# Fitting an antibody to a thioredoxin-like protein

The starting design is an antibody Fv modelled against a thioredoxin-like protein from Rubritalea, or possibly one domain of it. It sits across a target strand, the neighbouring loops and the C-terminal helix.

Target: MNIIKKLSITLFALLAFSGISLAGDGWMTNIEQALAKAKTSKKPVMVEFTGSDWCPPCIRMHKQVFSKDEFLKKASKGFILVKIDIPNGNKDLRAKNEPVLQKHKVRGVPTVIVFSPEGTELDRFTASSYPDVKSFLAKLKESLKS

Starting design: VH: QVQLQQSDAELVKPGASVKISCKASGYTLTQSLVHWAKQKPEQGLEWIGYIIADNGSTKYNEKFKGKATLTADKSSSTAYMQLNSLTSEDSAVYFCKRSTRSHWGQGTTLTVSS VL: DIQMTQSPASLSVSVGETVTITCRASENIDNFLAWYQQKQGKSPQLLVYAASFLEDGVPSRFSGSGSGTQYSLKINSLQSEDFGSYYCQHILKLPYTFGGGTRLEIK

Here is the predicted structure of the unmutated complex.
């Protein structure tokens, strides 16, 4: 069927062209840029500190929560999302980000910090304590009670 | 189940120091920030500061820098506020509060009198 | 510092009436505002956060509204247990200042 074949090609091209989804999936990689954006957009900032290729609870959180379309859609409406990764397999990225963990006194991964739009820390927690989309979104909402 | 139990009322002389405790039960102290507030009779509340119990980091209202020192002891699940160089203006009820939830301590009355 | 001006300072009302308490911020606080209830001799209790979200367990007769610099707490059909003091607080930036309070009294 030509329509189904065209739909499949179009969907694949949209996913490949949504390789912009790496740029458009809602995750920034720089806290200072995110905080600058937060002041303008009046959104709080959620920062995930993670070890993407060696930290088992971090890998589970990626699969079960942070990569889910439901999470990305709902969380990005209310929050600017930032990922700070310290992988073993990318020494340049790790060297860039380890000082960021030190600056924010992050002692382990996966850790989440929630900042107000003005950059004040509202909450911090172990991400893997909230291992599904529903429970994680509820915890983000709680962070606004500060 | 969840409680923040503060230390008993204090009667102290001007110039002394006092350390008010806030013991958490029913949750892990490092799961939240601990905020502190001051309330004088017939007056509003003043925010003093917070401590991140997990790593000891603090933020203070500038009005209370030098007056208040916030600490936390993870092993005893207790947050502390020390008030230094006490004057009659420090007489108040002091509250601790868990962030992200509605749990407050019961308050600690401090009376500074000659 | 962001100043929070709360009004009225006190209010005398009967059970069953509807009450509105207002809080004005000296600058835009972007809905980073909480409402607390404090009964005589007790600690404050959270009623509303983020301007309009009701804390779990708070009766639906309470509601928060507002934006920018102007916020309100409304109590529909006042009950005897609602008497006490009410405070707003912003949490946009340090210091997290409180309003001066509203004492809600019977009669």

Numbering is sequential along each chain. The light chain covers the target loop from Ser116 to Thr120 and the helix around Lys141 and Lys145. The heavy chain meets target Asp123 and Arg124 on the strand and reaches Lys105 and Arg107. All structures and binding effects here are computed, and none has been tested experimentally.

## CDR-L3 and its neighbours

Light-chain Ile91 rests against the target's last residue, Ser146. What follows from changing isoleucine 91 to leucine?

Result: Predicted affinity is far lower, and no reliable pose emerges. The two side chains are the same size, so branching may matter here.

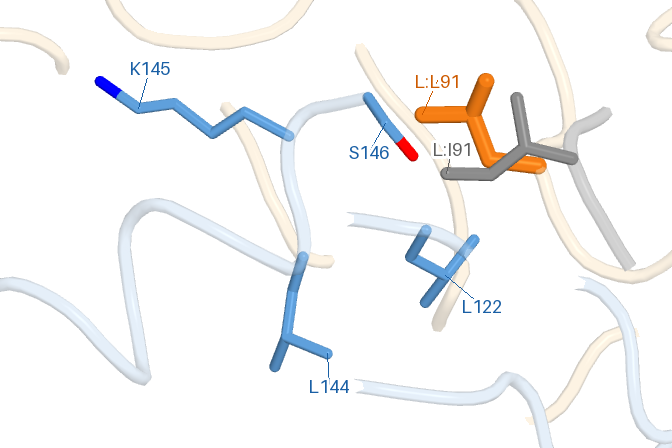
Light-chain isoleucine 91 (gray) to leucine (orange), with target Leu122, Leu144, Lys145 and Ser146 (blue). Dashes in these pictures mark polar contacts in a single prediction; the text goes by what most predictions agree on, which may be fewer bonds.

Light-chain Leu94 lies against target Thr120. How does a mutation of leucine 94 to phenylalanine fare?

Result: It is predicted to be very damaging, leaving the antibody's placement uncertain. The ring may be too bulky for this loop contact.

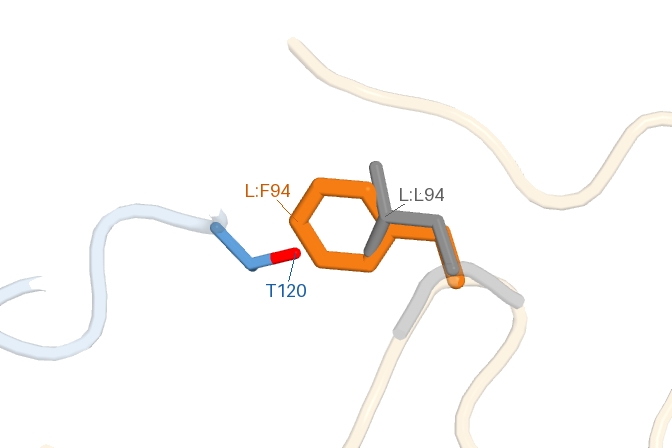
Light-chain leucine 94 to phenylalanine, beside target Thr120.

Heavy-chain Leu33 grazes target Glu121 through Arg124. What if leucine 33 to isoleucine is paired with light-chain leucine 94 to valine, at the target Thr120 contact?

Result: Computed binding goes down. Heavy-chain Ile33 and Ile52 now press on target Glu121, while light-chain Val94 hardly reaches Thr120. The shorter reach could be responsible, but neither mutation is isolated.

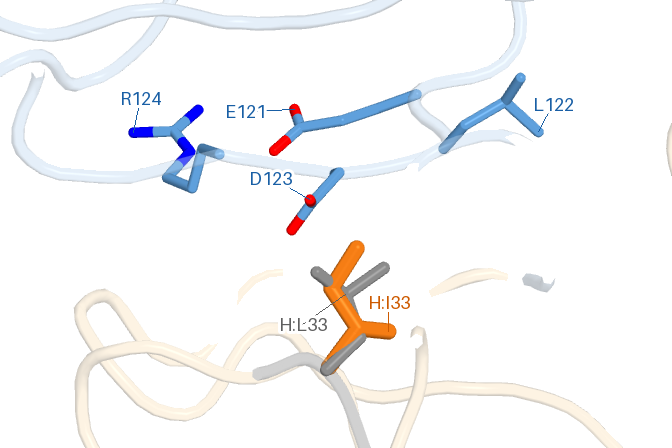
Heavy-chain leucine 33 to isoleucine, with target Glu121 through Arg124.

Light-chain Tyr49, a framework residue, lies along target Lys141 and Lys145. What does tyrosine 49 to proline do?

Result: The modelled interaction gets much weaker, with no dependable pose. Proline probably removes a broad surface for the lysine chains and may distort the backbone. The starting design remains the current lead.

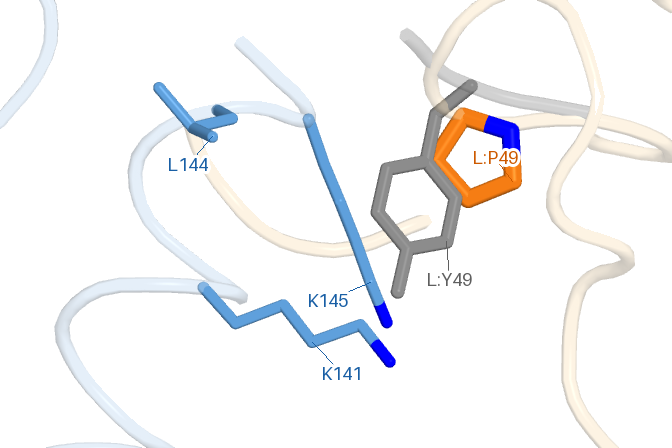
Light-chain tyrosine 49 to proline, overlaid on the earlier pose, with target Lys141, Leu144 and Lys145.

## CDR-H2 and the surrounding loops

Heavy-chain Ala53 has no lasting contact with the target. What comes of alanine 53 to valine?

Result: Predicted affinity is higher, and this mutant becomes the current lead. The valine also makes no steady contact. Elsewhere, heavy-chain Gln31 and Thr100 gain hydrogen bonds to target Thr126 and Lys139 respectively, and heavy-chain Asn55 settles against target Arg107. Heavy-chain Arg101 loses its salt bridge to target Glu142. The effect seems indirect, perhaps through a shift of the loop.

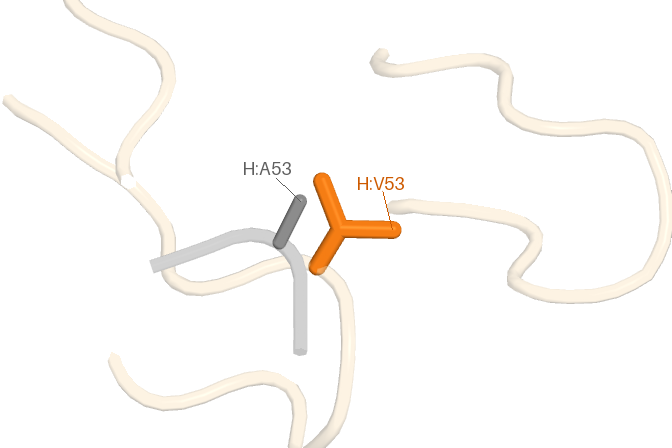
Heavy-chain alanine 53 to valine, with no target residue near enough to draw.

Heavy-chain Asp54, initially salt-bridged to target Arg107, only brushes it in the current lead. How about aspartate 54 to phenylalanine?

Result: This is expected to reduce affinity sharply, and the pose becomes uncertain. So faint a contact does not explain the loss, though the loop itself may need aspartate.

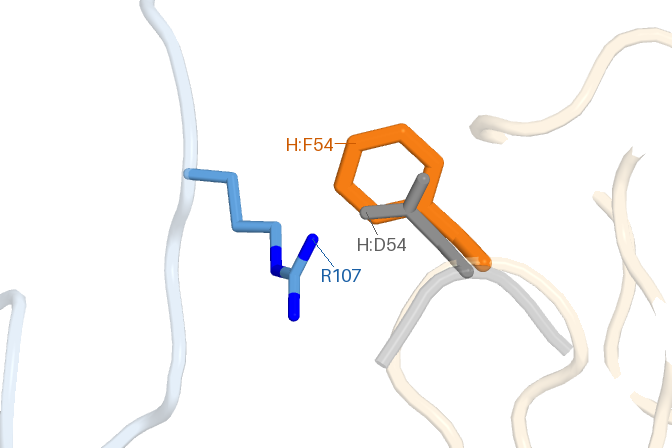
Heavy-chain aspartate 54 to phenylalanine, overlaid on the earlier pose, near target Arg107.

Heavy-chain Thr100 touches target Asp123 and Glu142 and hydrogen-bonds to Lys139, while light-chain Asp30 forms a salt bridge with target Lys42. What happens with threonine 100 to tryptophan plus aspartate 30 to isoleucine?

Result: Computed binding goes down steeply, without a trustworthy pose. Both mutations put hydrophobic groups beside charges, and either could be responsible.

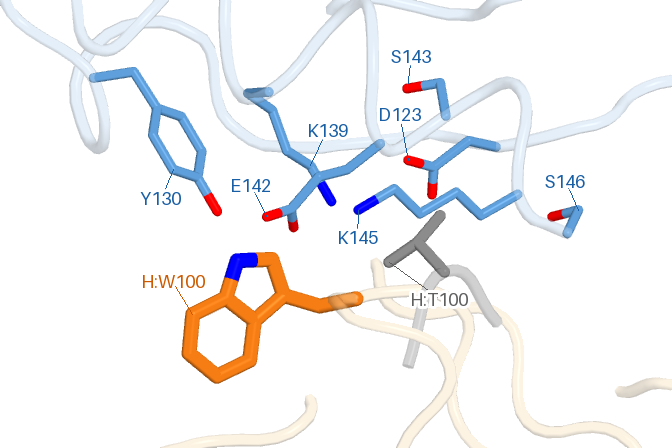
Heavy-chain threonine 100 to tryptophan, among target residues including Asp123, Tyr130, Lys139 and Glu142.

Consider heavy-chain aspartate 54 to glutamate, at the faint contact with target Arg107, together with light-chain isoleucine 91 to leucine, against target Ser146. How does the pair behave?

Result: The pair is predicted to be highly damaging and cannot be placed reliably. The leucine did similar harm alone, so little can be concluded about the glutamate.

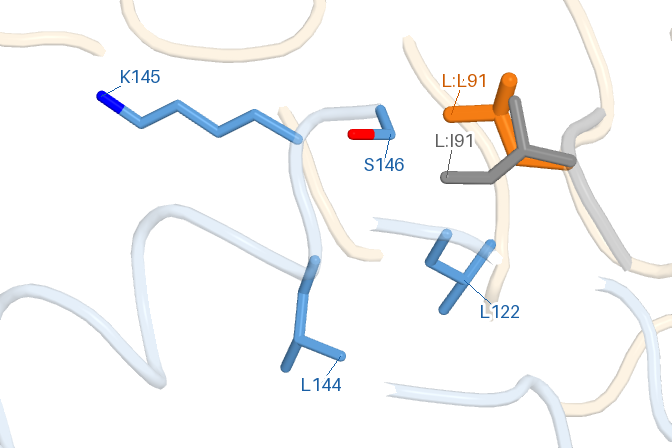
Light-chain isoleucine 91 to leucine, with target Leu122 and Leu144 through Ser146.

What about heavy-chain threonine 100 to valine alone, at the position touching target Asp123, Lys139 and Glu142?

Result: Predicted affinity is much lower, with no convincing pose. Valine keeps the shape but trades a hydroxyl for a methyl, suggesting that this charged patch disfavors a hydrophobic side chain.

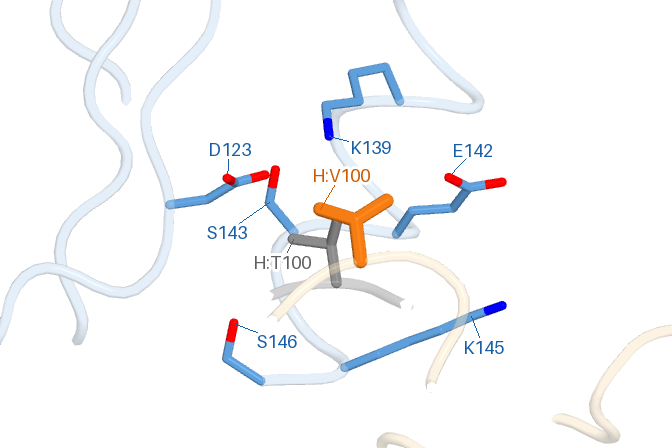
Heavy-chain threonine 100 to valine, with target residues including Asp123, Lys139 and Glu142.

Heavy-chain Leu33 skims target Glu121, Leu122 and Arg124, and light-chain Ile91 meets target Ser146. What do leucine 33 to asparagine and isoleucine 91 to methionine do together?

Result: The modelled interaction gets far weaker, and its geometry is unresolved. This fits a preference for isoleucine at light-chain position 91, although the asparagine may contribute.

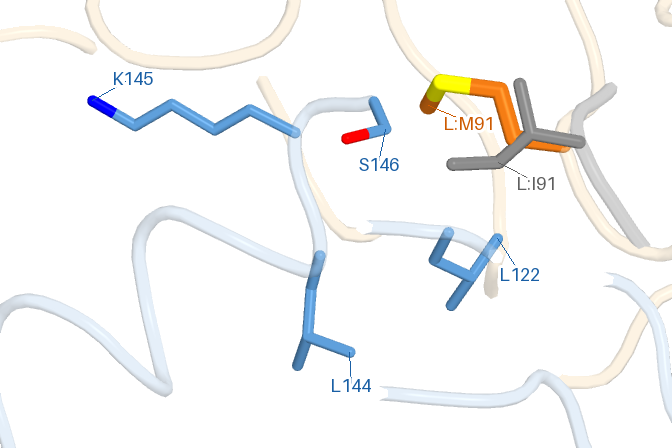
Light-chain isoleucine 91 to methionine, with target Leu122 and Leu144 through Ser146.

Heavy-chain Tyr50 makes glancing contact with target Glu121. What is the effect of tyrosine 50 to glutamate?

Result: It is expected to reduce affinity greatly, and no clear pose is found. Repulsion between the glutamates or loss of the ring's structural support could explain this.

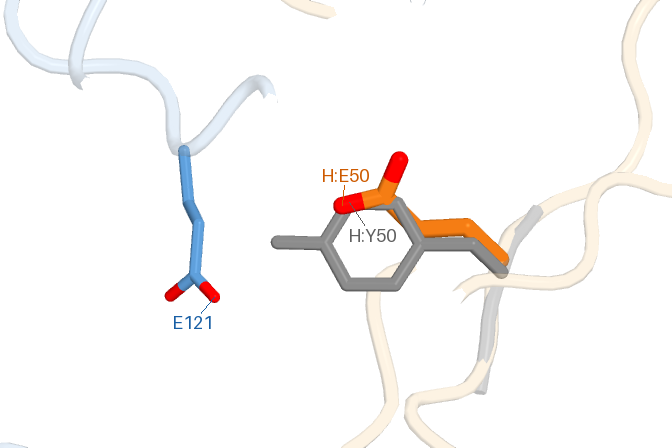
Heavy-chain tyrosine 50 to glutamate, overlaid on the earlier pose, near target Glu121.

## CDR-L3 along the target loop

Light-chain Lys93 leans on target Glu118. How does lysine 93 to asparagine turn out?

Result: Computed binding goes far down, leaving the pose in doubt. A long, positive side chain plausibly suits this acidic neighbour better than a short, neutral one.

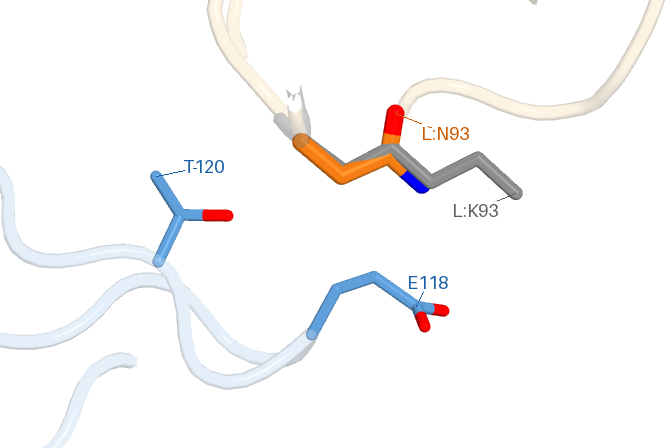
Light-chain lysine 93 to asparagine, overlaid on the earlier pose, with target Glu118 and Thr120.

Light-chain Tyr96 contacts target Thr120 and hydrogen-bonds to the backbone of Glu121. What does tyrosine 96 to phenylalanine bring?

Result: The modelled interaction gets much stronger, and the mutation joins heavy-chain Val53 in the current lead. The ring stays against target Thr120 without the hydrogen bond. Heavy-chain Ser99 gains a hydrogen bond to target Asp123, and light-chain Ala50 meets target Leu144. Perhaps burying the hydroxyl cost more than its bond repaid.

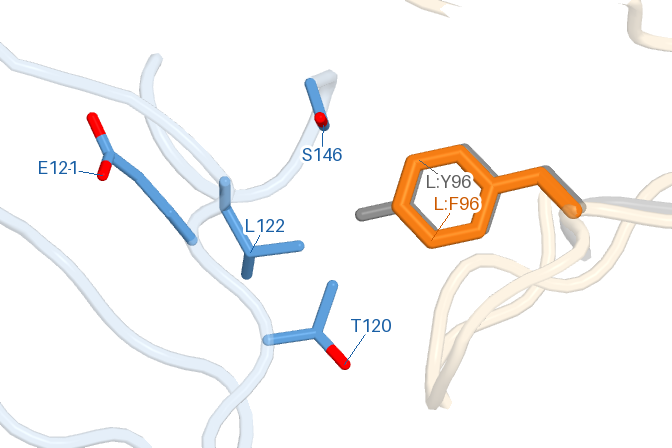
Light-chain tyrosine 96 to phenylalanine, with target Thr120, Glu121, Leu122 and Ser146.

## The heavy-chain loops and CDR-L1

Heavy-chain Arg101 now has no persistent target contact. What follows from arginine 101 to isoleucine?

Result: Predicted affinity is lower. Isoleucine makes no steady contact either, so the contacts leave this unexplained.

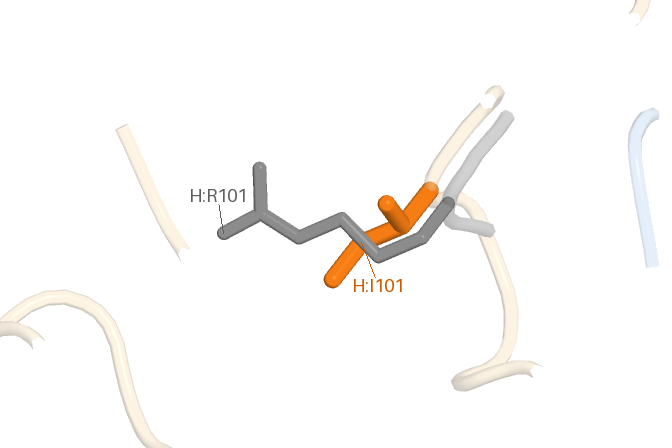
Heavy-chain arginine 101 to isoleucine, with no target residue near enough to draw.

Heavy-chain Ser57 just reaches target Lys105. How does serine 57 to glutamine compare?

Result: The mutation is predicted to be tolerated, with binding about unchanged, and is not carried forward. Glutamine only brushes target His104, Lys105 and Arg124, apparently too lightly to matter.

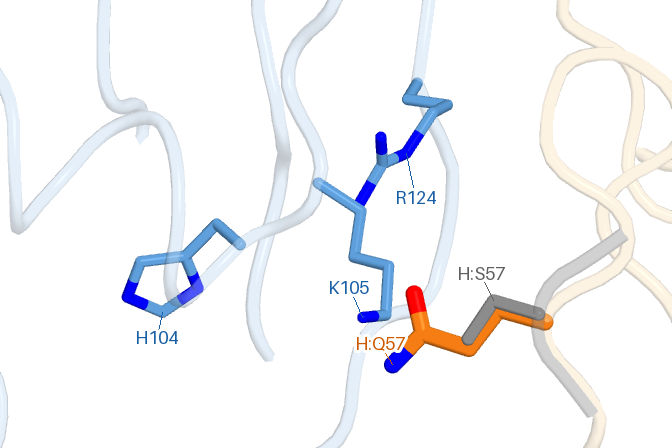
Heavy-chain serine 57 to glutamine, with target His104, Lys105 and Arg124.

Heavy-chain Thr100 still rests on target Asp123 and Glu142, and light-chain Asp30 pairs with target Lys42. What about threonine 100 to glycine with aspartate 30 to alanine?

Result: The pair is expected to enhance affinity, and both mutations enter the current lead. Glycine lightly touches target Asp123 and the terminal helix, while alanine stays against Lys42 without the salt bridge. Heavy-chain Arg98 approaches the like-charged target Lys139, and light-chain Ala50 leaves target Leu144. These contacts do not explain the gain. Smaller side chains may ease the fit, but neither mutation can be credited alone.

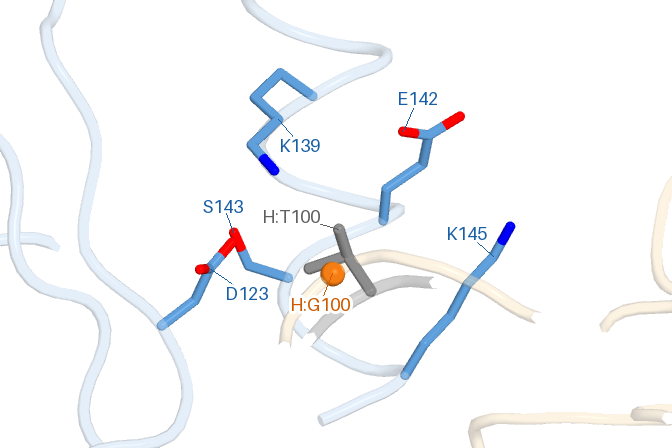
Heavy-chain threonine 100 to glycine, with target Asp123, Lys139, Glu142, Ser143 and Lys145.

Heavy-chain Leu33 now sits against target Glu121 and Asp123. What does leucine 33 to asparagine do by itself?

Result: Computed binding goes down, so leucine stays. Asparagine merely skims target Glu121 through Arg124, and light-chain Tyr49 loses contact with target Leu144. Heavy-chain Tyr50 gains a hydrogen bond to the target Glu121 backbone, and heavy-chain Arg98 moves away from target Lys139, but the lost packing seems to outweigh both.

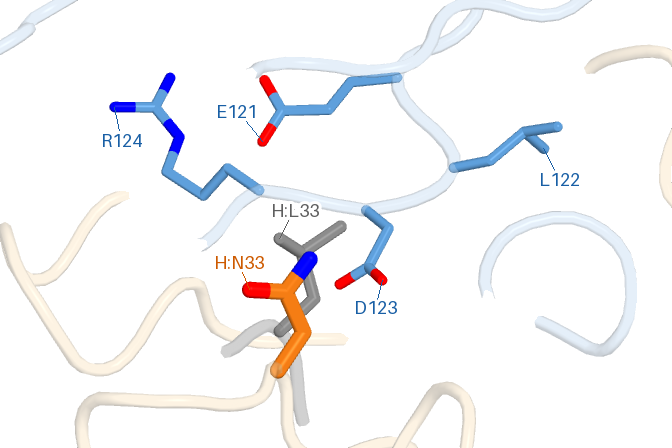
Heavy-chain leucine 33 to asparagine, with target Glu121 through Arg124.

## The whole interface

The best design carries heavy-chain Val53 and Gly100 with light-chain Ala30 and Phe96. Its predicted affinity is far higher than the starting design's, and its interface is modelled with confidence.

Final design: VH: QVQLQQSDAELVKPGASVKISCKASGYTLTQSLVHWAKQKPEQGLEWIGYIIVDNGSTKYNEKFKGKATLTADKSSSTAYMQLNSLTSEDSAVYFCKRSGRSHWGQGTTLTVSS VL: DIQMTQSPASLSVSVGETVTITCRASENIANFLAWYQQKQGKSPQLLVYAASFLEDGVPSRFSGSGSGTQYSLKINSLQSEDFGSYYCQHILKLPFTFGGGTRLEIK

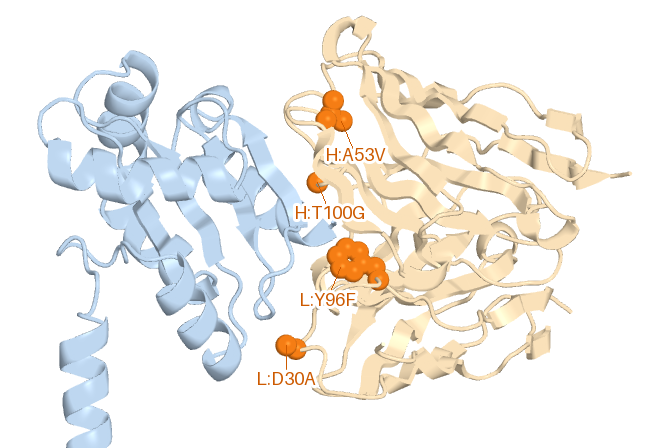
The final complex, with the target pale blue, the antibody pale orange and side chains that differ from the start as orange spheres.

The predictions favor a closely fitted light chain: branched Ile91 against target Leu122 and Ser146, Leu94 and hydroxyl-free Phe96 against target Thr120, long, positive Lys93 beside target Glu118, and aromatic Tyr49 along the terminal helix. Light-chain Phe32, Leu92 and Glu55 also make contacts, though their preferences are untested.

In the heavy chain, they favor Leu33 against the target strand, valine at position 53, and keeping Tyr50, Asp54 and Arg101 despite their scant contacts. Heavy-chain Gln31 and Ser99 supply hydrogen bonds to that strand. Small residues at heavy-chain 100 and light-chain 30 are favored as a pair.

The models argue against hydrophobic side chains at heavy-chain 100, an acid at heavy-chain 50, proline at light-chain 49, and reshaping light-chain 91 or 94.